Reading the interface of a ferredoxin minibinder

The target is a bacterial ferredoxin: MIVHYGYLDASGEYFITVDDSKCSVCEEKGCIKACPKSILVERENDYGEKVMVVKDEIRKMLKYVCSECKPSVNRLPLPCVTACPYDAITHSW

The starting design is a 94-residue minibinder: QTYNLIMRYVLKVDEDGEYTAEAILYNDNDEYYDFEIDFDKNGKVLGYVYSEAEEKPPVKTKYSKPSAEMLQDAKEAVAKIMGISVSNINLTVQ

The binder's fifth strand lies alongside a target strand, with backbone hydrogen bonds from Y48, Y50 and E52 to target G6, H4 and I2. Binder Y48 and Y50 also rest against target F15, and loop residue P58 meets target D46 and Y47. Salt bridges link binder E18 to target K60, binder E36 and D38 to target R59, and binder K60 to target D46.

All structures here, and all gains, losses and ties, are computed rather than measured. Each trial changes the binder and is compared with the best version so far, the working design.

1. Problem: In the computational model, does A53N/I81F tighten or loosen the complex? Solution: It tightens it. Neither old residue has a steady target contact. Now N53, on strand 5, meets target M1, and F81, on the helix, reaches target L8 and F15, although binder Y48 loses target Y7. An aromatic ring plausibly suits this hydrophobic patch, but neither change is tested alone. Both enter the working design.

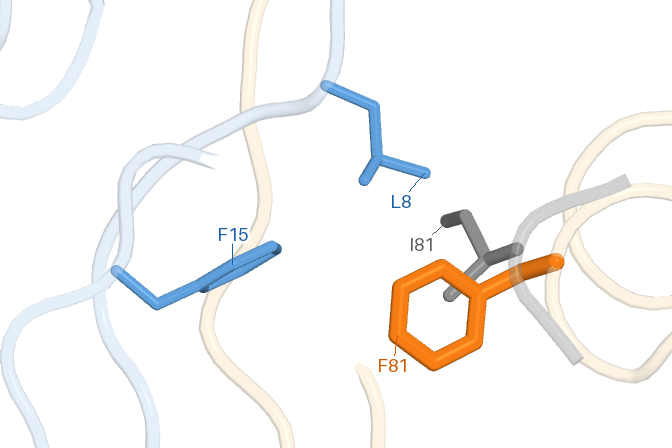
I81→F beside target L8 and F15, with the old side chain gray, the new one orange and target residues blue. The close-ups each come from a single predicted structure, whose polar contacts are dashed; the discussion ignores those that don't recur across predictions.

2. Problem: Does the Y48→W variant hold on to the target more tightly? Solution: Seemingly not; its predicted grip loosens sharply. Tyrosine bonds to target G6 through its backbone and leans on F15, whereas the tryptophan variant cannot be placed reliably. The larger ring may fit poorly in these particular surroundings. Y48 stays.

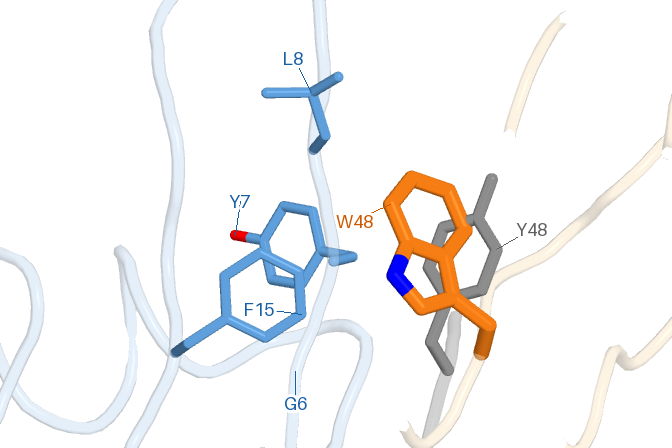
Y48→W near target G6, Y7, L8 and F15.

3. Problem: Which direction does predicted binding move with E18→D/L46→D/N53→S? Solution: Steeply downward, with no dependable pose. Binder E18 and L46 both engage target K60, by charge and by packing, while N53 touches target M1. A shorter acid and the loss of leucine's nonpolar surface could each undermine the hold on that lysine. The changes are discarded.

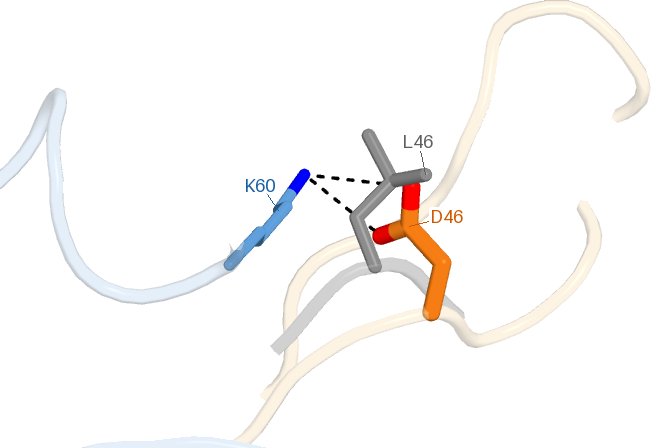
L46→D beside target K60.

4. Problem: Is the binder predicted to bind better with Y48→F/E52→W? Solution: No, far worse, and its position becomes uncertain. Phenylalanine removes the hydroxyl from the ring next to target F15, and tryptophan adds bulk where E52 only grazes target M1 and I2. Either could be responsible, and neither is kept.

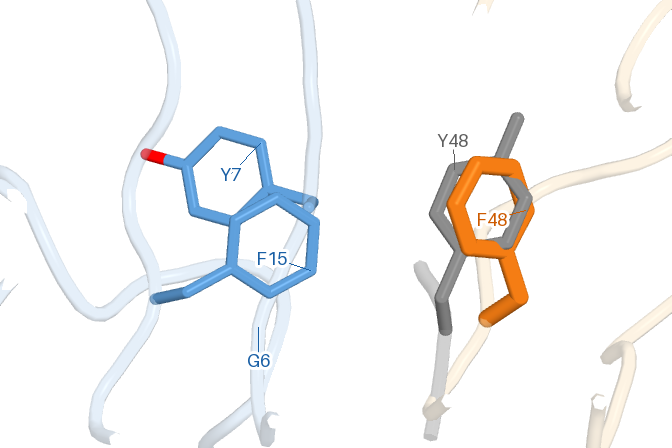
Y48→F near target G6, Y7 and F15.

5. Problem: Does K80→E tighten or loosen the modelled complex? Solution: It tightens it. This helix position has no steady target contact before or after, and binder Y50 even loses its contact with target F15. The contacts do not explain the gain. E80 is carried forward.

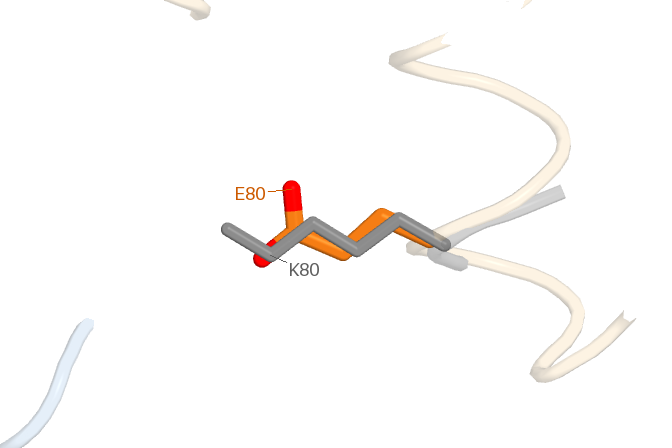
K80→E, with no target residue close enough to draw.

6. Problem: Does the N53→K/P58→I variant hold the target more tightly? Solution: Seemingly not; its modelled grip loosens. K53 settles against target M1, which N53 now only brushes, but I58 gives up proline's contacts with target D46 and Y47. The loss in the loop may outweigh the gain. Both changes are dropped.

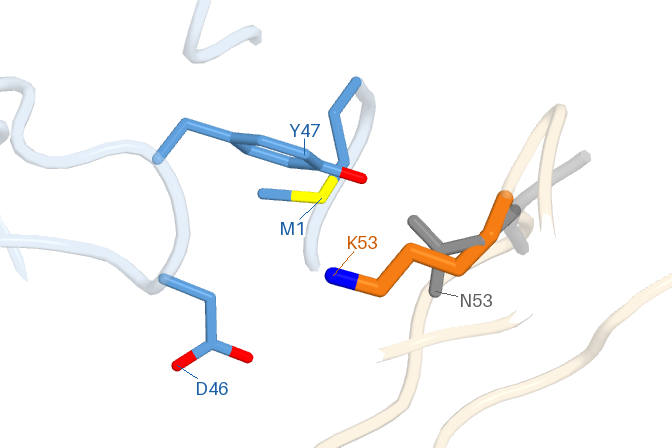
N53→K near target M1, D46 and Y47.

7. Problem: Which way does computed binding move with L46→H? Solution: Downward. Leucine lies against target K60, while histidine makes no steady contact and the binder sits differently. The hydrocarbon stem of that lysine probably prefers a nonpolar neighbour. L46 stays.

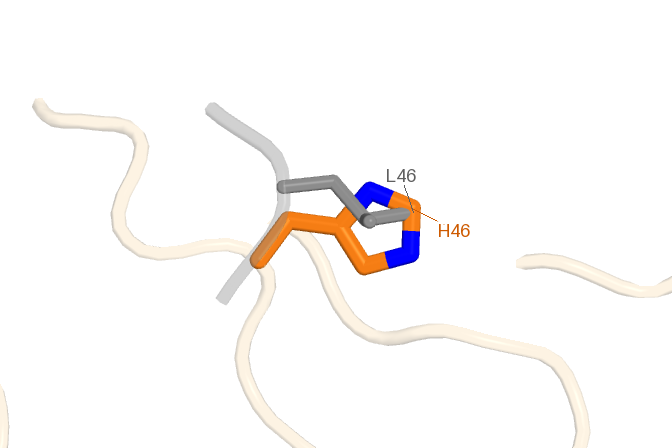
L46→H, with the old binder laid onto the new pose and no target residue close enough to draw.

8. Problem: Does the binder bind better in the model with T20→A/D38→M/S51→E? Solution: No, much worse, and no trustworthy pose emerges. Binder T20 skims target R59, and D38 forms a salt bridge with it. Small S51 nestles against target M1 and V3, where a long, charged glutamate may be unwelcome, but the effects cannot be separated. None is kept.

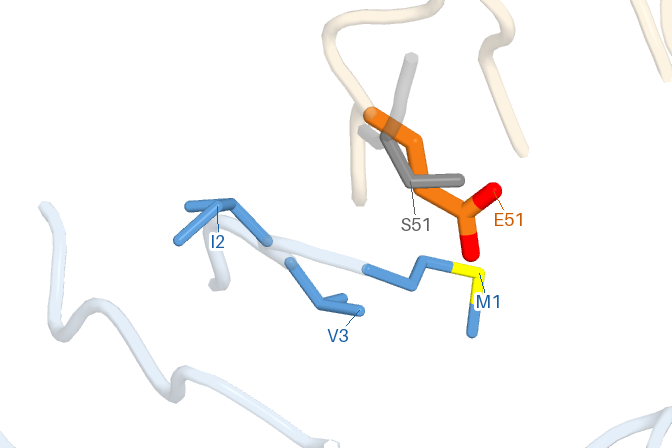
S51→E beside target M1, I2 and V3.

9. Problem: Does G47→H tighten or loosen the predicted complex? Solution: It loosens it greatly. Glycine, on strand 5, lightly touches target G6 and Y7; with histidine, the binder has no reliable placement. A ring is probably too large for this spot. The change is rejected.

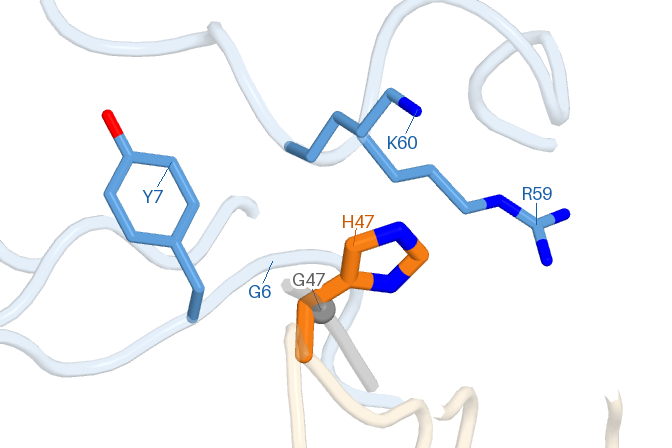
G47→H among target G6, Y7, R59 and K60.

10. Problem: Does the K12→E/D38→G/P57→L variant grip the target more tightly? Solution: Seemingly not; the predicted hold is far weaker and the pose doubtful. In the working design, binder K12 pairs with target D56, D38 pairs with target R59, and P57 brushes target Y47. Reversing one charge and deleting another plausibly costs both salt bridges. All three changes are discarded.

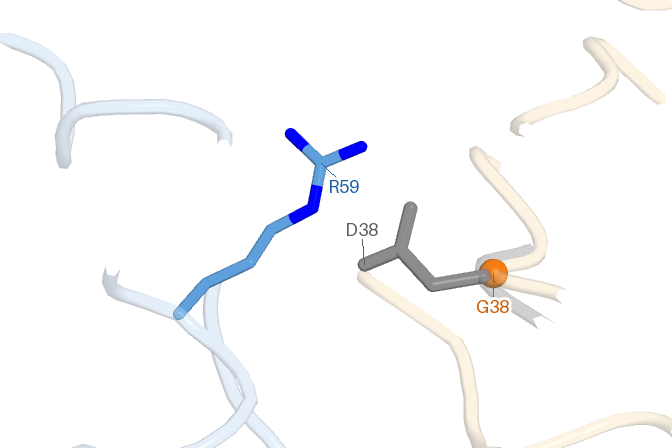
D38→G near target R59, with the variant laid onto the earlier design's pose.

11. Problem: Where does predicted binding go with Y48→M/V49→L? Solution: Sharply downward, with no convincing pose. Methionine removes the aromatic ring beside target F15. Leucine replaces a strand-favoring valine that fits against target Y5 and R59. Either could disturb the paired strands, and the working design stands.

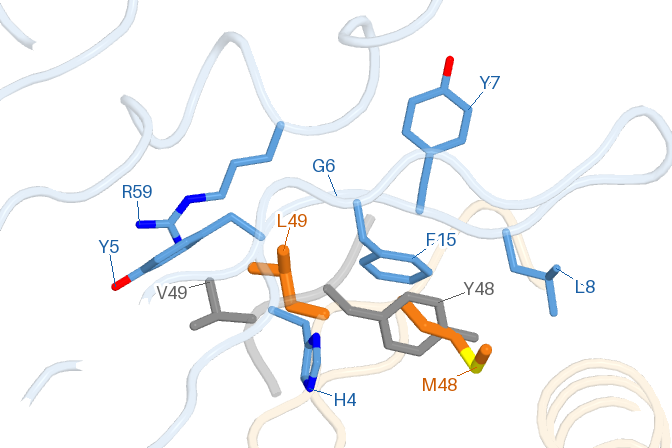
Y48→M/V49→L facing target H4, Y5, G6, Y7, L8, F15 and R59.

12. Problem: Is binding expected to be better with D38→S/E52→Q? Solution: No, far worse. Serine loses the salt bridge to target R59, while Q52, like E52, makes only glancing contact with target I2. Binder Y50 regains target F15, to no avail. The missing bridge, or the removal of negative charge generally, may be the cause. Neither change is kept.

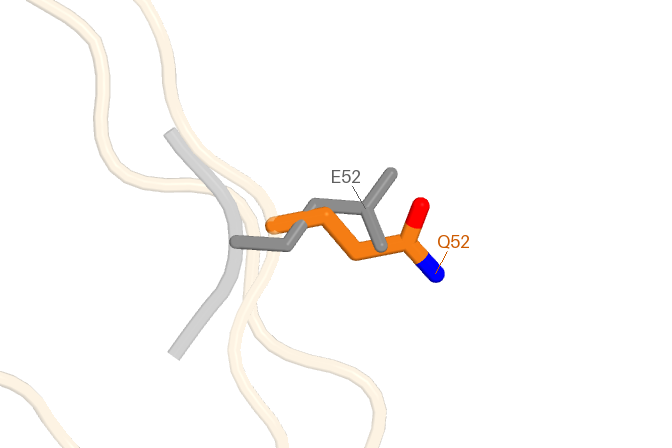
E52→Q, with no target residue close enough to draw.

13. Problem: In the model, does G47→S/Y48→W tighten or loosen the complex? Solution: It tightens it. S47 reaches target R59 and K60, which glycine does not, and W48 keeps both the backbone bond to target G6 and the contact with F15. Binder E22 no longer sits near the like-charged target D46, and P58 also loses touch with that residue. Tryptophan fares badly in trial 2, so context matters: the small serine may help accommodate it, though E80 has also arrived since. Both changes are carried forward.

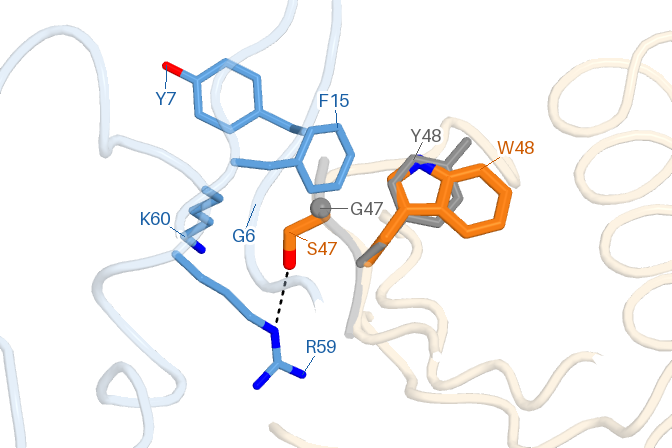
G47→S/Y48→W near target G6, Y7, F15, R59 and K60.

14. Problem: Does the M7→S/K12→R/L71→K variant hold on more tightly? Solution: Seemingly yes, by prediction. K12 has no steady contact by this stage, whereas R12 forms a salt bridge with target D56. Positions 7 and 71, in a loop and the helix, stay clear of the target. Binder P58 regains target D46, and D38 loses its bridge to target R59, so that pairing is not indispensable. The new bridge may help, but it is not isolated. All three changes are adopted.

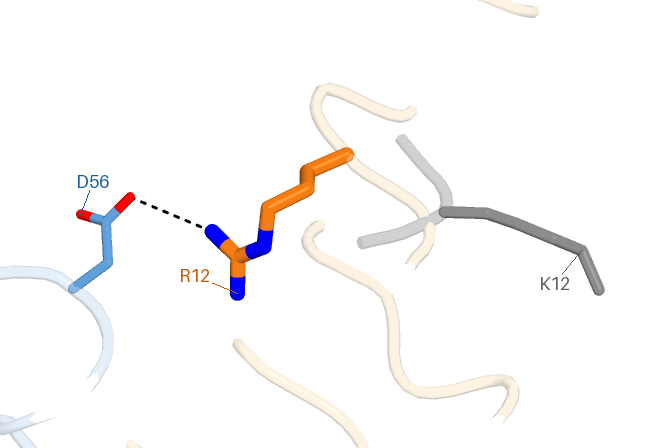
K12→R beside target D56, with the old binder laid onto the new pose.

15. Problem: Which direction does modelled binding take with P57→R? Solution: Downward. Proline only skims target Y47, while arginine gains a salt bridge with target D46 and binder D34 moves away from that acid. However, binder R12 now lies near the like-charged target R59. That repulsion, or a less rigid loop, may outweigh the new pairing. P57 stays.

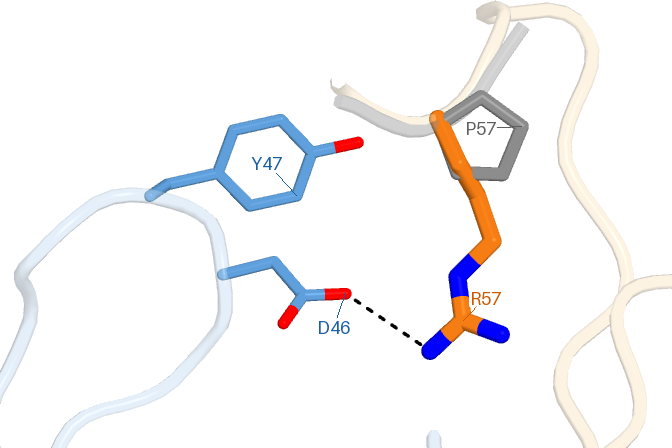
P57→R near target D46 and Y47.

16. Problem: Does the binder bind better, as computed, with L46→A/W48→R/P58→S? Solution: No, far worse, and it cannot be positioned with confidence. The changes remove leucine from target K60, the aromatic ring from target F15, and proline from target D46 and Y47. Losing so much nonpolar contact at once is a likely cause. The variant is discarded.

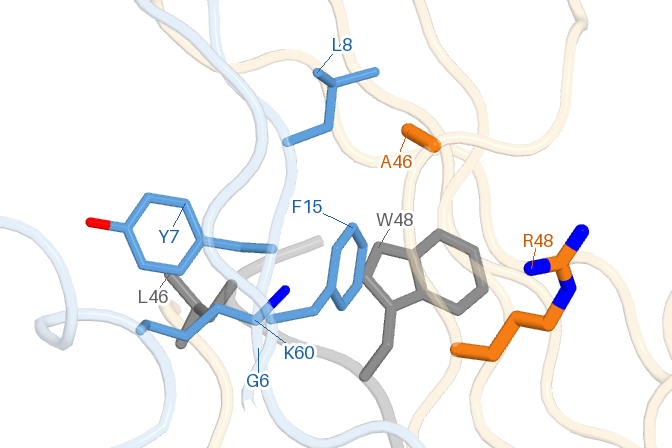
L46→A/W48→R near target G6, Y7, L8, F15 and K60.

17. Problem: Does P58→L tighten or loosen the computed complex? Solution: It loosens it. Leucine touches target D46 and Y47 just as proline does, so the contacts offer no explanation. Proline may hold the loop in a useful shape, which would also fit the isoleucine and serine variants. P58 stays.

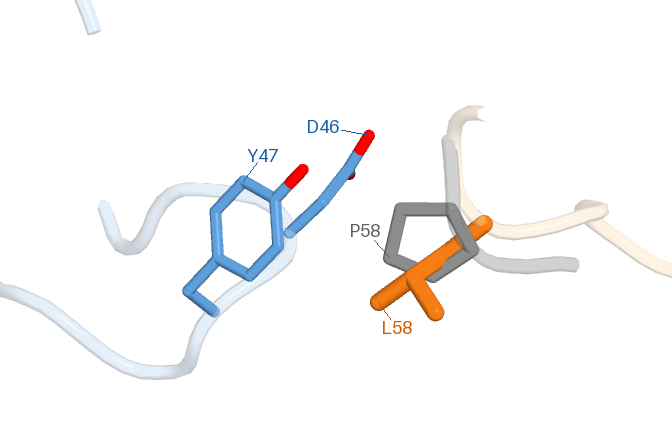
P58→L beside target D46 and Y47.

18. Problem: Does the R12→K/E52→A/E54→S variant hold the target more tightly? Solution: Seemingly not; its predicted grip stays similar. K12 keeps the bridge to target D56, A52 still grazes target I2, and loop position 54 remains out of contact. Either positive side chain appears to serve at 12, and glutamate seems dispensable at 52. The working design is unchanged.

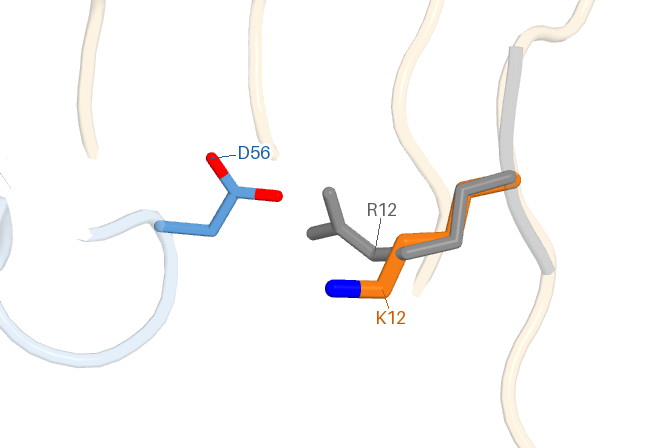
R12→K beside target D56.

The best design overall comes from trial 14 and carries M7→S/K12→R/G47→S/Y48→W/A53→N/L71→K/K80→E/I81→F. It is predicted to bind far better than the start, with a confidently modelled interface.

Its sequence is: QTYNLISRYVLRVDEDGEYTAEAILYNDNDEYYDFEIDFDKNGKVLSWVYSENEEKPPVKTKYSKPSAEMKQDAKEAVAEFMGISVSNINLTVQ

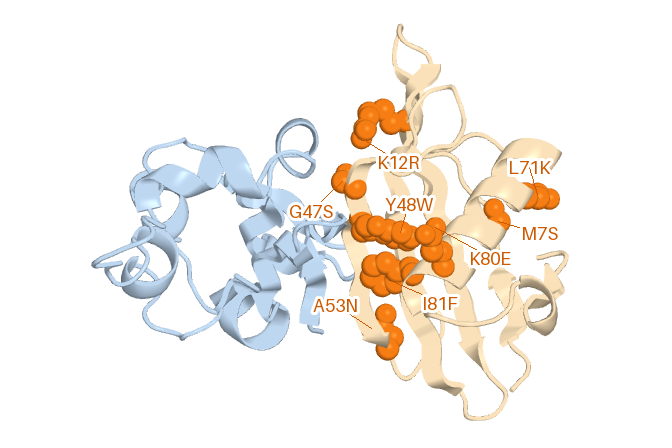
The final complex, with the target pale blue, the binder pale orange and side chains that differ from the start as orange spheres.

For this target, the predictions favor a binder strand paired through the backbone at positions 48 and 50 with target G6 and H4. They favor aromatic side chains around target F15: Y50, F81, and tyrosine at 48 or, alongside S47, tryptophan. The rest of the strand appears to want nonpolar L46 against target K60, a small residue at 47, V49 against target Y5 and R59, and compact S51 by target M1 and V3.

Around this core, the favored designs place a positive residue at 12 opposite target D56, E18 opposite target K60, and binder K60 opposite target D46. They retain D38 and the prolines at 57 and 58. The predictions argue against bulk at 47, histidine at 46, and replacing either proline, even to gain a salt bridge. Nonaromatic residues at 48 and acids at 12, 46 or 51 also look risky, although they appear only together with other changes.